# Fitting a nanobody to a DUF6924 protein

How can a binder grip a surface that mixes greasy side chains, exposed backbone and acidic loops? This site on a DUF6924 domain-containing protein from Rhodobacterales asks a nanobody to cover nonpolar groups while satisfying the polar ones beside them. Every structure here is computed, and every gain, loss or neutral effect is an estimate rather than a measurement.

Target sequence: MDDETIKLIRTDYSDDTSWEALTEVATRENAIGFAGEFDLVEDPELDGMEPADLAERFPDDVILLIADDHAFSDQTWPILCYDTESDREFRVPAKDAWGVESNLGTGNMDFEEMLGMTDEDGVFMVPA

Starting nanobody: QVQLQESGGGLVQAGGSLRLSCAASGTISSIYWAGWYRQAPGKEREFVATIMGKRMILYADSVKGRFTISRDNAKNTVYLQMNSLKPEDTAVYYCAVLIPGPTGRGGAKEYWGQGTQVTVSS

Predicted complex (target, then binder):
């Protein structure tokens, strides 16, 4: 997998302040010196769009990160990580989004391995 | 059920070296994440090193260049090679691993060892 930059796509346009906060946390340098680098995608036409429809809009991307209404309704901002090839997904809190880039984006782990590390609720968190 | 056993601690002179081992036993499918932490008396437990996936390795700034984490998946064992030890490295060292659930799809569980004492004399 040689994708250089994973897209973080906004699909809920009800509150710009929440989007700005989510992206600040997702790209902030953490305590161990890592920061997520994402191609931030905003287009009001994507409002409410489902992951499979986004995959059609972005056919060159294997993995999409999606900030949807669910991501904005929870204080951890659980971003949806969607695998366009298998139509599978898991959630990752914004603070841990760097771990998706560091593992999936680099090929350090494949999607199946990342799923194996999710908790009982399907949430991937970087072990502290 | 998975159990972890740390070994390799002890008393060592400043400037010396120790190698810690963390052997996992039980029903284990894979170790995709393992880490070392330490806790000195009266202090909070702090991060030392972690290894994740094939080749992602992270170190706390205080140990970078002196400590090396490694893993032998055939033996389900994680190592911490500690060189150029300082009195400030004195602590109980704990290993932790994250083991995927049986289906390989969620239900991952974190396991911790009981700790091994490392004491570095001046």
């Amino acid at each position: 997998m040689d994708d250089e930059t994973i897209k973080l796509i906004r699909t809920d346009y009800s509150d710009d302040t929440s989007w700005e906060a989510l992206t600040e946390v997702a790209t902030r340098e953490n305590a161990i010196g890592f920061a997520g680098e994402f191609d931030l995608v905003e287009d009001p036409e994507l409002d409410g769009m489902e992951p499979a429809d986004l995959a059609e809009r972005f056919p060159d991307d294997v993995i999409l990160l999606i900030a949807d209404d669910h991501a904005f309704s929870d204080q951890t901002w659980p971003i949806l990580c969607y695998d366009t090839e298998s139509d599978r997904e898991f959630r990752v809190p914004a603070k841990d989004a760097w771990g998706v880039e560091s593992n999936l984006g680099t090929g350090n782990m494949d999607f199946e391995e990342m799923l194996g590390m999710t908790d009982e609720d399907g949430v991937f968190m970087v072990p502290a | 059920q998975v159990q972890l056993q740390e070994s390799g601690g002890g008393l060592v002179q400043a400037g010396g070296s120790l190698r810690l081992s963390c052997a996992a036993s039980g029903t284990i499918s894979s170790i995709y994440w393992a880490g070392w932490y330490r806790q000195a008396p009266g202090k909070e437990r702090e991060f030392v090193a972690t290894i994740m996936g094939k080749r992602m390795i992270l170190y706390a700034d205080s140990v970078k260049g002196r400590f090396t984490i490694s893993r032998d998946n055939a033996k389900n064992t994680v190592y911490l090679q500690m060189n150029s030890l300082k009195p400030e490295d004195t602590a109980v060292y704990y290993c932790a691993v994250l083991i995927p659930g049986p289906t390989g799809r969620g239900g991952a569980k974190e396991y911790w060892g009981q700790g091994t004492q490392v004491t570095v004399s001046s």

Numbering is sequential along each chain and follows no antibody scheme. All replacements are in the nanobody, and each variant is built on and compared with the template, the best design so far.

## The target's tail, nonpolar patch and acidic loop

Trp33→Leu, in CDR1, is predicted to be an affinity-reducing change. The tryptophan rests against target Pro127, whereas the leucine variant cannot be placed reliably. A broad aromatic face probably suits the proline ring better. The starting design remains the template.

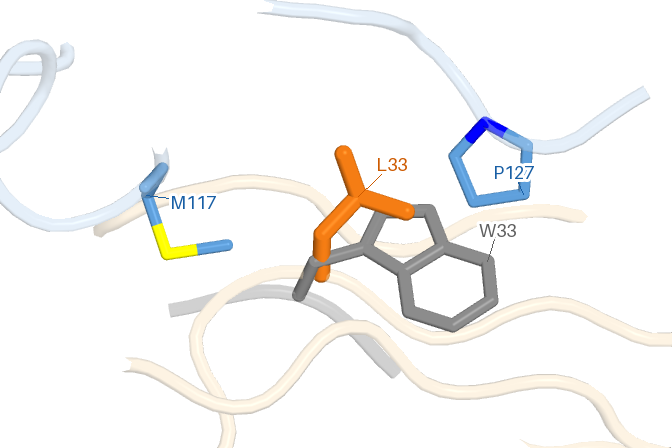
Trp33→Leu near target Met117 and Pro127, with the old side chain gray, the new one orange and target residues blue. In every panel, a dashed line is a polar contact in that particular model; a bond that most other predictions lack is treated as absent in the text.

The CDR3 variant Gly106→Pro is predicted to bind more avidly than the template, and replaces it. Glycine's backbone hydrogen bond to target Thr118 gives way to contact with target Gly122. Binder Tyr32 and Gly101 gain hydrogen bonds to target Glu113 and Gly116 respectively, though binder Met56 loses its bond to target Asn108. Proline may stiffen the loop in a useful shape.

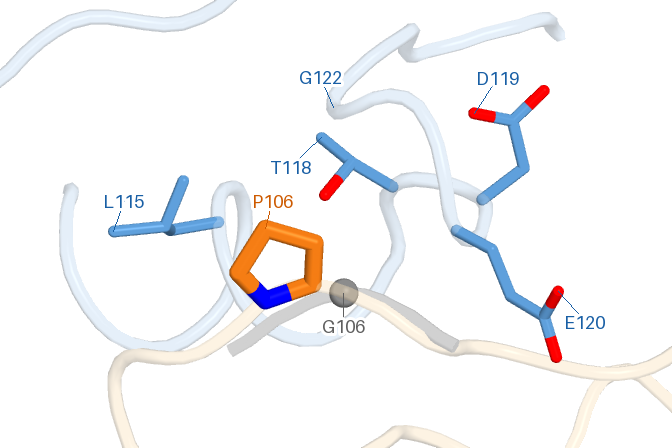
Gly106→Pro beside target Thr118, Asp119, Glu120 and Gly122.

The computed outcome for Leu58→Tyr/Gly101→Asn is a loss, so neither is kept. In CDR2, leucine touches target Ile32, Phe34 and Trp98, but tyrosine misses Trp98. In CDR3, asparagine lacks glycine's backbone bond to target Gly116. Either replacement could be responsible.

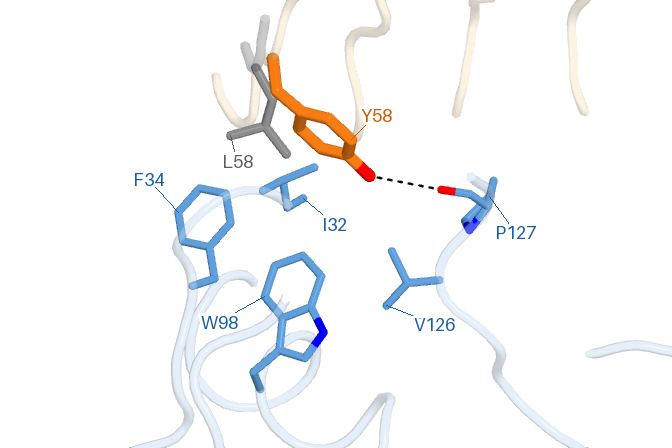
Leu58→Tyr near target Ile32, Phe34 and Trp98.

Arg105→His/Pro106→Asp is modelled as affinity-reducing and is dropped. The arginine only grazes target Leu115 and Gly116, the proline meets target Gly122, and the variant has no dependable placement. Aspartate may be unwelcome so near the target's acidic loop, though its effect is not isolated.

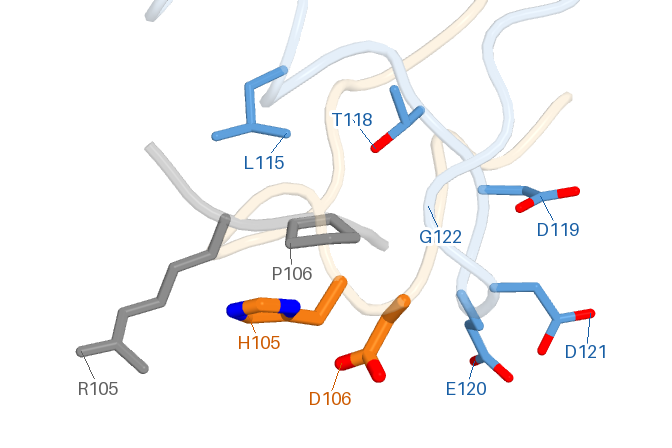
Arg105→His/Pro106→Asp laid onto the template's pose, near target Asp119, Glu120 and Asp121.

## CDR2 and the body of CDR3

Thr50→Leu/Arg55→Ser is expected to bind more tightly, and becomes the template. Leucine reaches target Pro127, with which threonine makes no lasting contact. Serine keeps arginine's backbone bond to target Asn108 and adds one from its hydroxyl. Both CDR2 replacements match their neighbors chemically, so either may contribute.

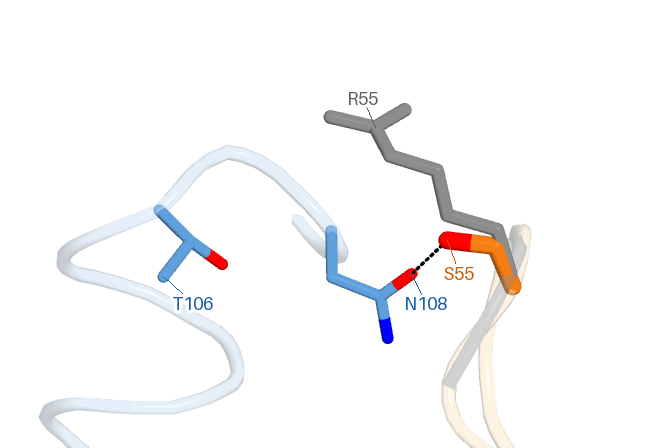
Arg55→Ser beside target Thr106 and Asn108.

For Pro100→Ala/Thr103→Gly, the prediction is a gain, and both are carried forward. Neither CDR3 position holds the target before or after. Elsewhere, framework Lys64 gains a hydrogen bond to the backbone of target Ile32, while binder Ala108 loses contact with target Met117. The local contacts do not explain the improvement.

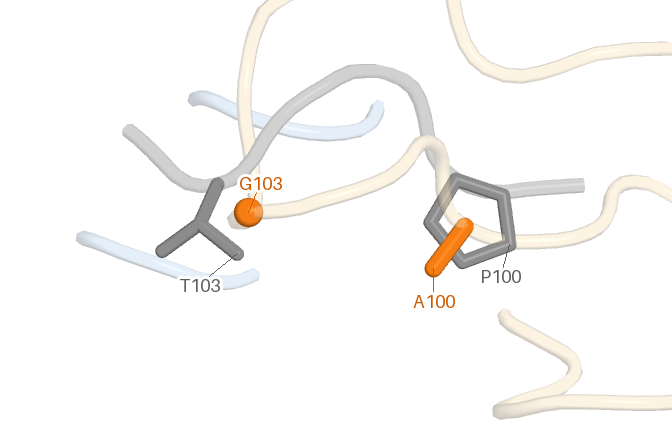
Pro100→Ala/Thr103→Gly, with no target residue close enough to draw.

Leu50→Met/Leu98→Ala is predicted to reduce affinity sharply and is discarded. Leu50 covers target Pro127, and Leu98 in CDR3 lies against target Met117. The variant yields no trustworthy complex, perhaps because it disturbs both nonpolar supports at once.

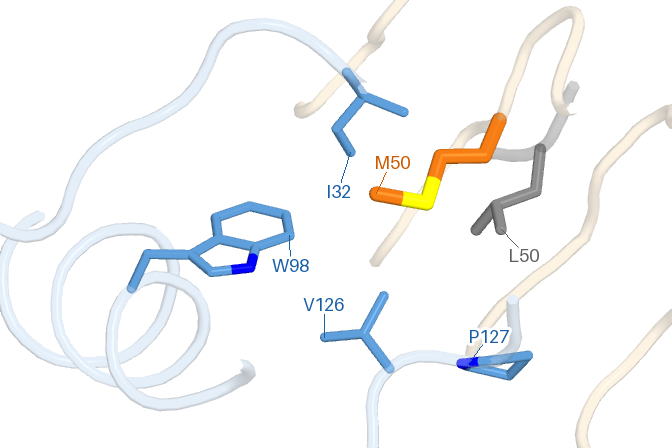
Leu50→Met near target Trp98, Val126 and Pro127.

Gly53→Ser/Lys54→Thr is expected to bind far less avidly, leaving the template unchanged. In this CDR2 turn, glycine skims target Asn108 and Met109, while lysine hydrogen-bonds to target Gly107 and Asn108. The variant's position is uncertain. The turn may need glycine's flexibility or tolerate a branched threonine poorly.

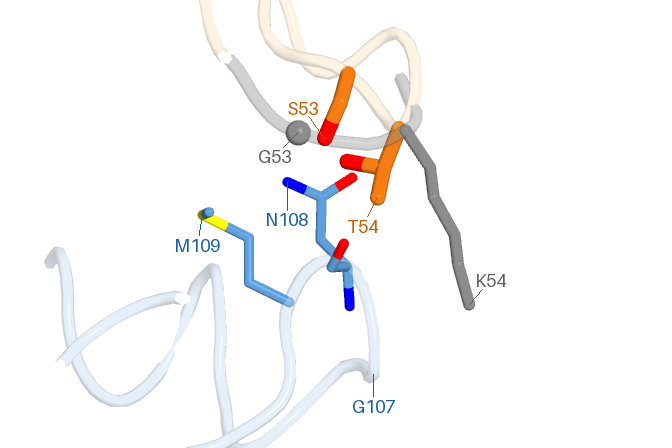
Gly53→Ser/Lys54→Thr laid onto the template's pose, near target Gly107, Asn108 and Met109.

## Around the target's Met117 helix

The modelled result for Gly101→Arg/Arg105→Glu is a gain, giving a new template. Position 101 has no persistent contact either way, and position 105 merely brushes target Gly116. Binder Gly107 recovers a backbone bond to target Thr118. Neither new charge finds a partner, so the benefit may be indirect.

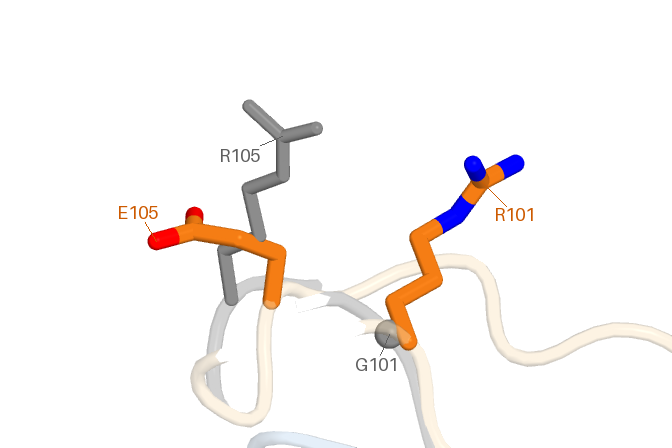
Gly101→Arg/Arg105→Glu, with no target residue within drawing range.

Tyr32→Ala, in CDR1, is predicted to enhance affinity and is adopted. Tyrosine spreads across target Met109, Glu113, Gly116 and Met117, while alanine touches only Met117. However, the backbones of binder Arg101 and Gly103 now bond to target Gly116 and Arg88 respectively, and binder Met52 trades target Pro127 for Phe124. Removing the ring may let neighboring loops settle more favorably.

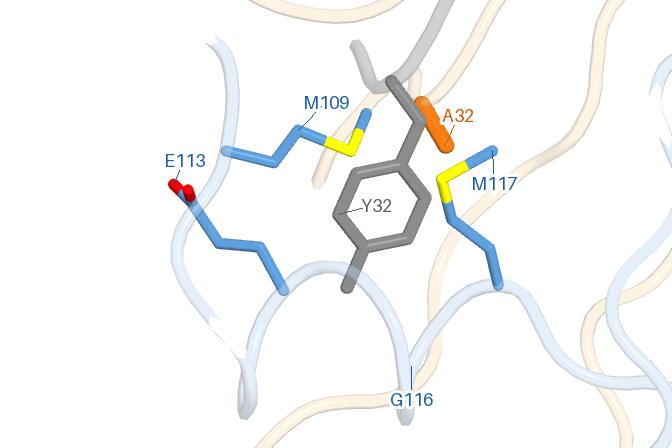
Tyr32→Ala beside target Met109, Glu113, Gly116 and Met117.

## The CDR3 backbone pairing and the CDR2 flank

Tyr59→Ile/Gly107→Ser is expected to bind less well and is set aside. Position 59 stays at the fringe of target Ile32. Serine preserves glycine's backbone bonds to target Thr118 and Asp119 and also touches Glu120. Yet binder Ser55 and Gly103 lose hydrogen bonds to target Asn108 and Arg88 respectively, suggesting a shift that new contacts do not repay.

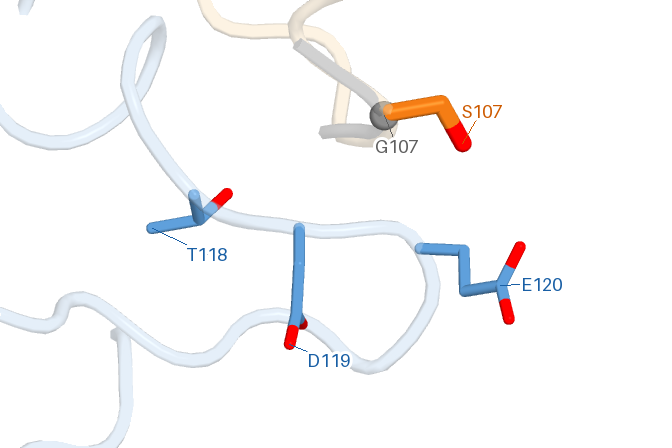
Gly107→Ser beside target Thr118, Asp119 and Glu120.

The computed outcome for Leu50→Phe/Ala108→Thr is a large loss, and the template stands. Phenylalanine extends beyond target Pro127 to Ala128, and threonine adds side-chain contact with target Thr118. Meanwhile, framework Phe47 leaves target Ile32 and Ala128, and binder Leu58 leaves target Trp98. The added bulk may push these surfaces apart.

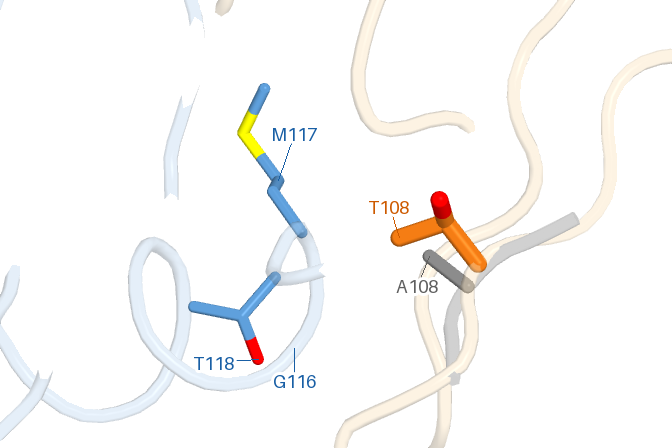
Ala108→Thr near target Gly116, Met117 and Thr118.

Ala108→Gln alone is predicted to be strongly affinity-reducing and is not kept. Glutamine retains alanine's contact with target Met117 and backbone bond to Thr118, and spreads over Thr118 and Asp119. These contacts do not explain the loss, but together with the threonine variant, the result suggests that this position favors a small side chain.

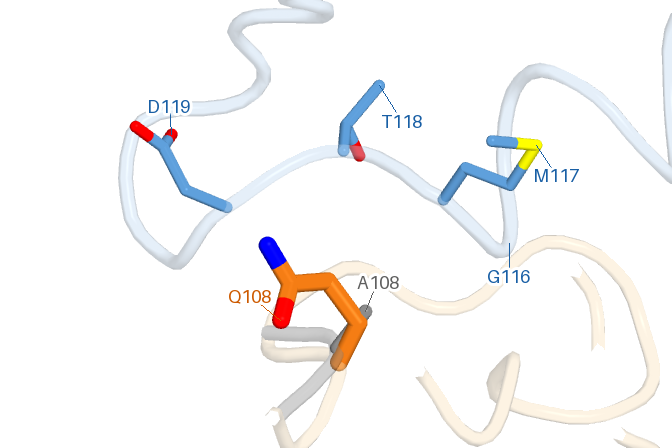
Ala108→Gln beside target Met117, Thr118 and Asp119.

## The target's Asn108 and Glu120 loops

Met52→Phe/Lys54→Tyr is expected to bind less avidly and is dropped. Phenylalanine keeps methionine's contacts and adds target Met109 and Val126, but tyrosine lacks lysine's backbone bond to target Asn108. Wider nonpolar coverage may not compensate for a disturbed turn.

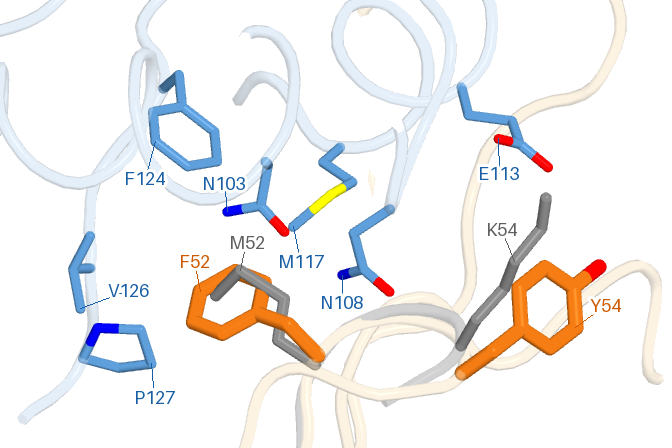
Met52→Phe/Lys54→Tyr near target Asn108, Met117, Phe124 and Val126.

For Pro106→Met, the prediction is a wash, so proline stays. In this template it lightly skirts the target's acidic loop, whereas methionine lies against target Glu120 and Gly122. Closer contact may offset the loss of rigidity.

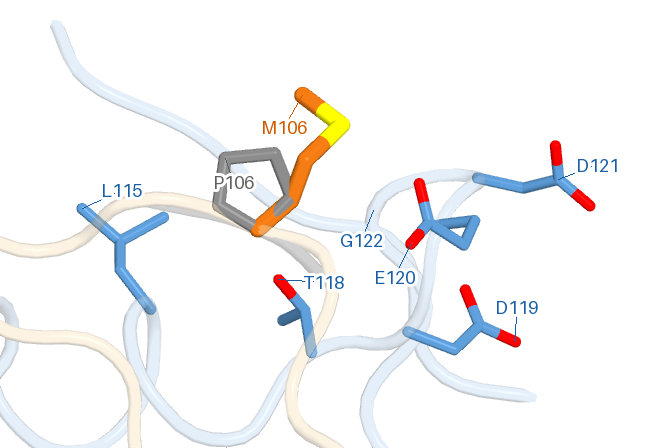
Pro106→Met beside target Glu120, Asp121 and Gly122.

Glu105→Gly/Pro106→Gly is modelled as affinity-reducing and is discarded. Position 105 remains marginal, and Gly106 restores the backbone bond to target Thr118. Consecutive glycines probably make the loop costlier to order, consistent with proline's earlier advantage over glycine.

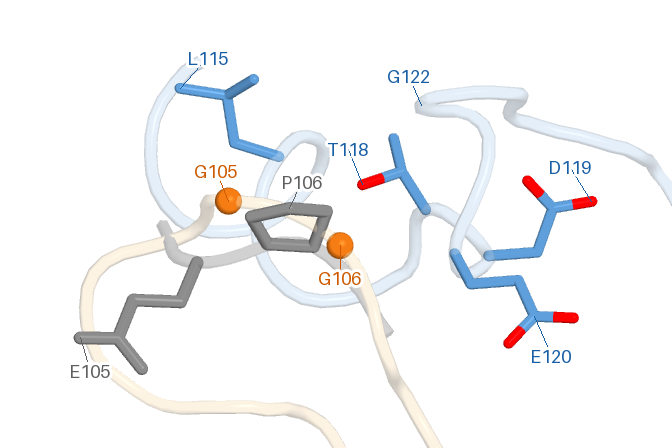
Glu105→Gly/Pro106→Gly near target Leu115, Thr118 and Gly122.

Ala100→Val/Gly107→Asp is expected to bind much more weakly, and neither is retained. Valine, like alanine, hardly engages the target. Aspartate loses glycine's backbone bonds to target Thr118 and Asp119 and sits near Glu120, while binder Arg101 and Gly103 also lose their bonds. Charge repulsion is a plausible cause, though valine may contribute.

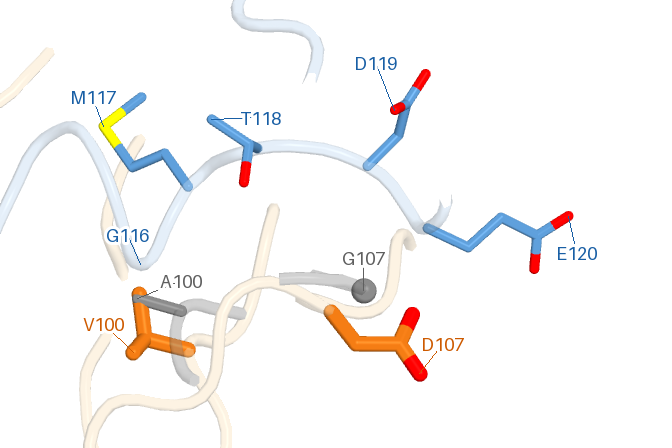
Ala100→Val/Gly107→Asp near target Thr118, Asp119 and Glu120.

The predicted outcome for Ser55→Leu/Tyr59→Leu is a loss, so the template is unchanged. Leu55 keeps the backbone bond to target Asn108 but has no hydroxyl to reproduce serine's side-chain bond. Leu59 gives up tyrosine's faint contact with target Ile32. Either loss could matter.

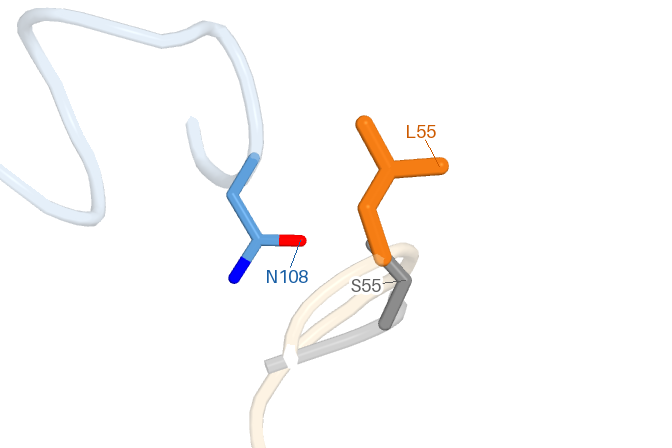
Ser55→Leu beside target Asn108.

## What this target wants from a binder

The best design carries Tyr32→Ala/Thr50→Leu/Arg55→Ser/Pro100→Ala/Gly101→Arg/Thr103→Gly/Arg105→Glu/Gly106→Pro. It is predicted to bind far better than the starting nanobody, with a confidently modelled interface.

Final nanobody: QVQLQESGGGLVQAGGSLRLSCAASGTISSIAWAGWYRQAPGKEREFVALIMGKSMILYADSVKGRFTISRDNAKNTVYLQMNSLKPEDTAVYYCAVLIARPGGEPGAKEYWGQGTQVTVSS

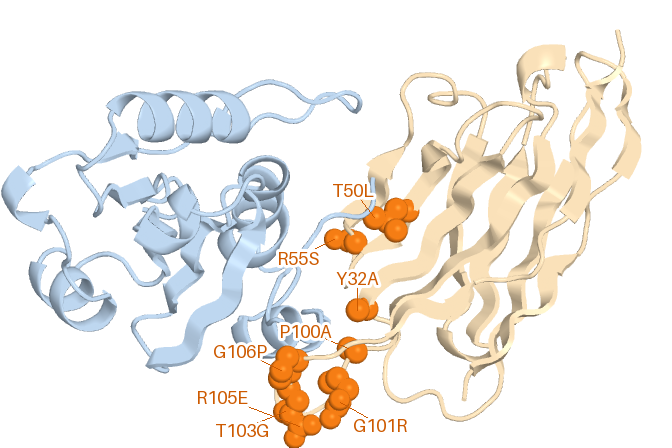
The final complex, with the target pale blue, the binder pale orange and side chains that differ from the start as orange spheres.

The predictions favor nonpolar side chains of fitting size. Binder Trp33 and Leu50 cover target Pro127, binder Met52 and Leu98 meet target Met117, and binder Phe47, Met56 and Leu58 share the patch formed by target Ile32, Phe34 and Trp98.

They also favor backbone hydrogen bonds. The CDR2 turn at binder positions 52 to 55 holds target Asn108, helped by the small polar Ser55. Binder Gly107 and Ala108 pair with the target's Thr118–Asp119 stretch, and both appear best kept small. Binder position 32 does better with alanine than tyrosine, and position 106 with proline or methionine than glycine.

The models argue against shrinking binder Trp33 to leucine, enlarging Ala108 or remodelling the Gly53–Lys54 turn. They also caution against aspartate at binder positions 106 and 107, beside the target's acidic loop, although each was tried only alongside another replacement. Touching more of this target does not by itself improve predicted affinity.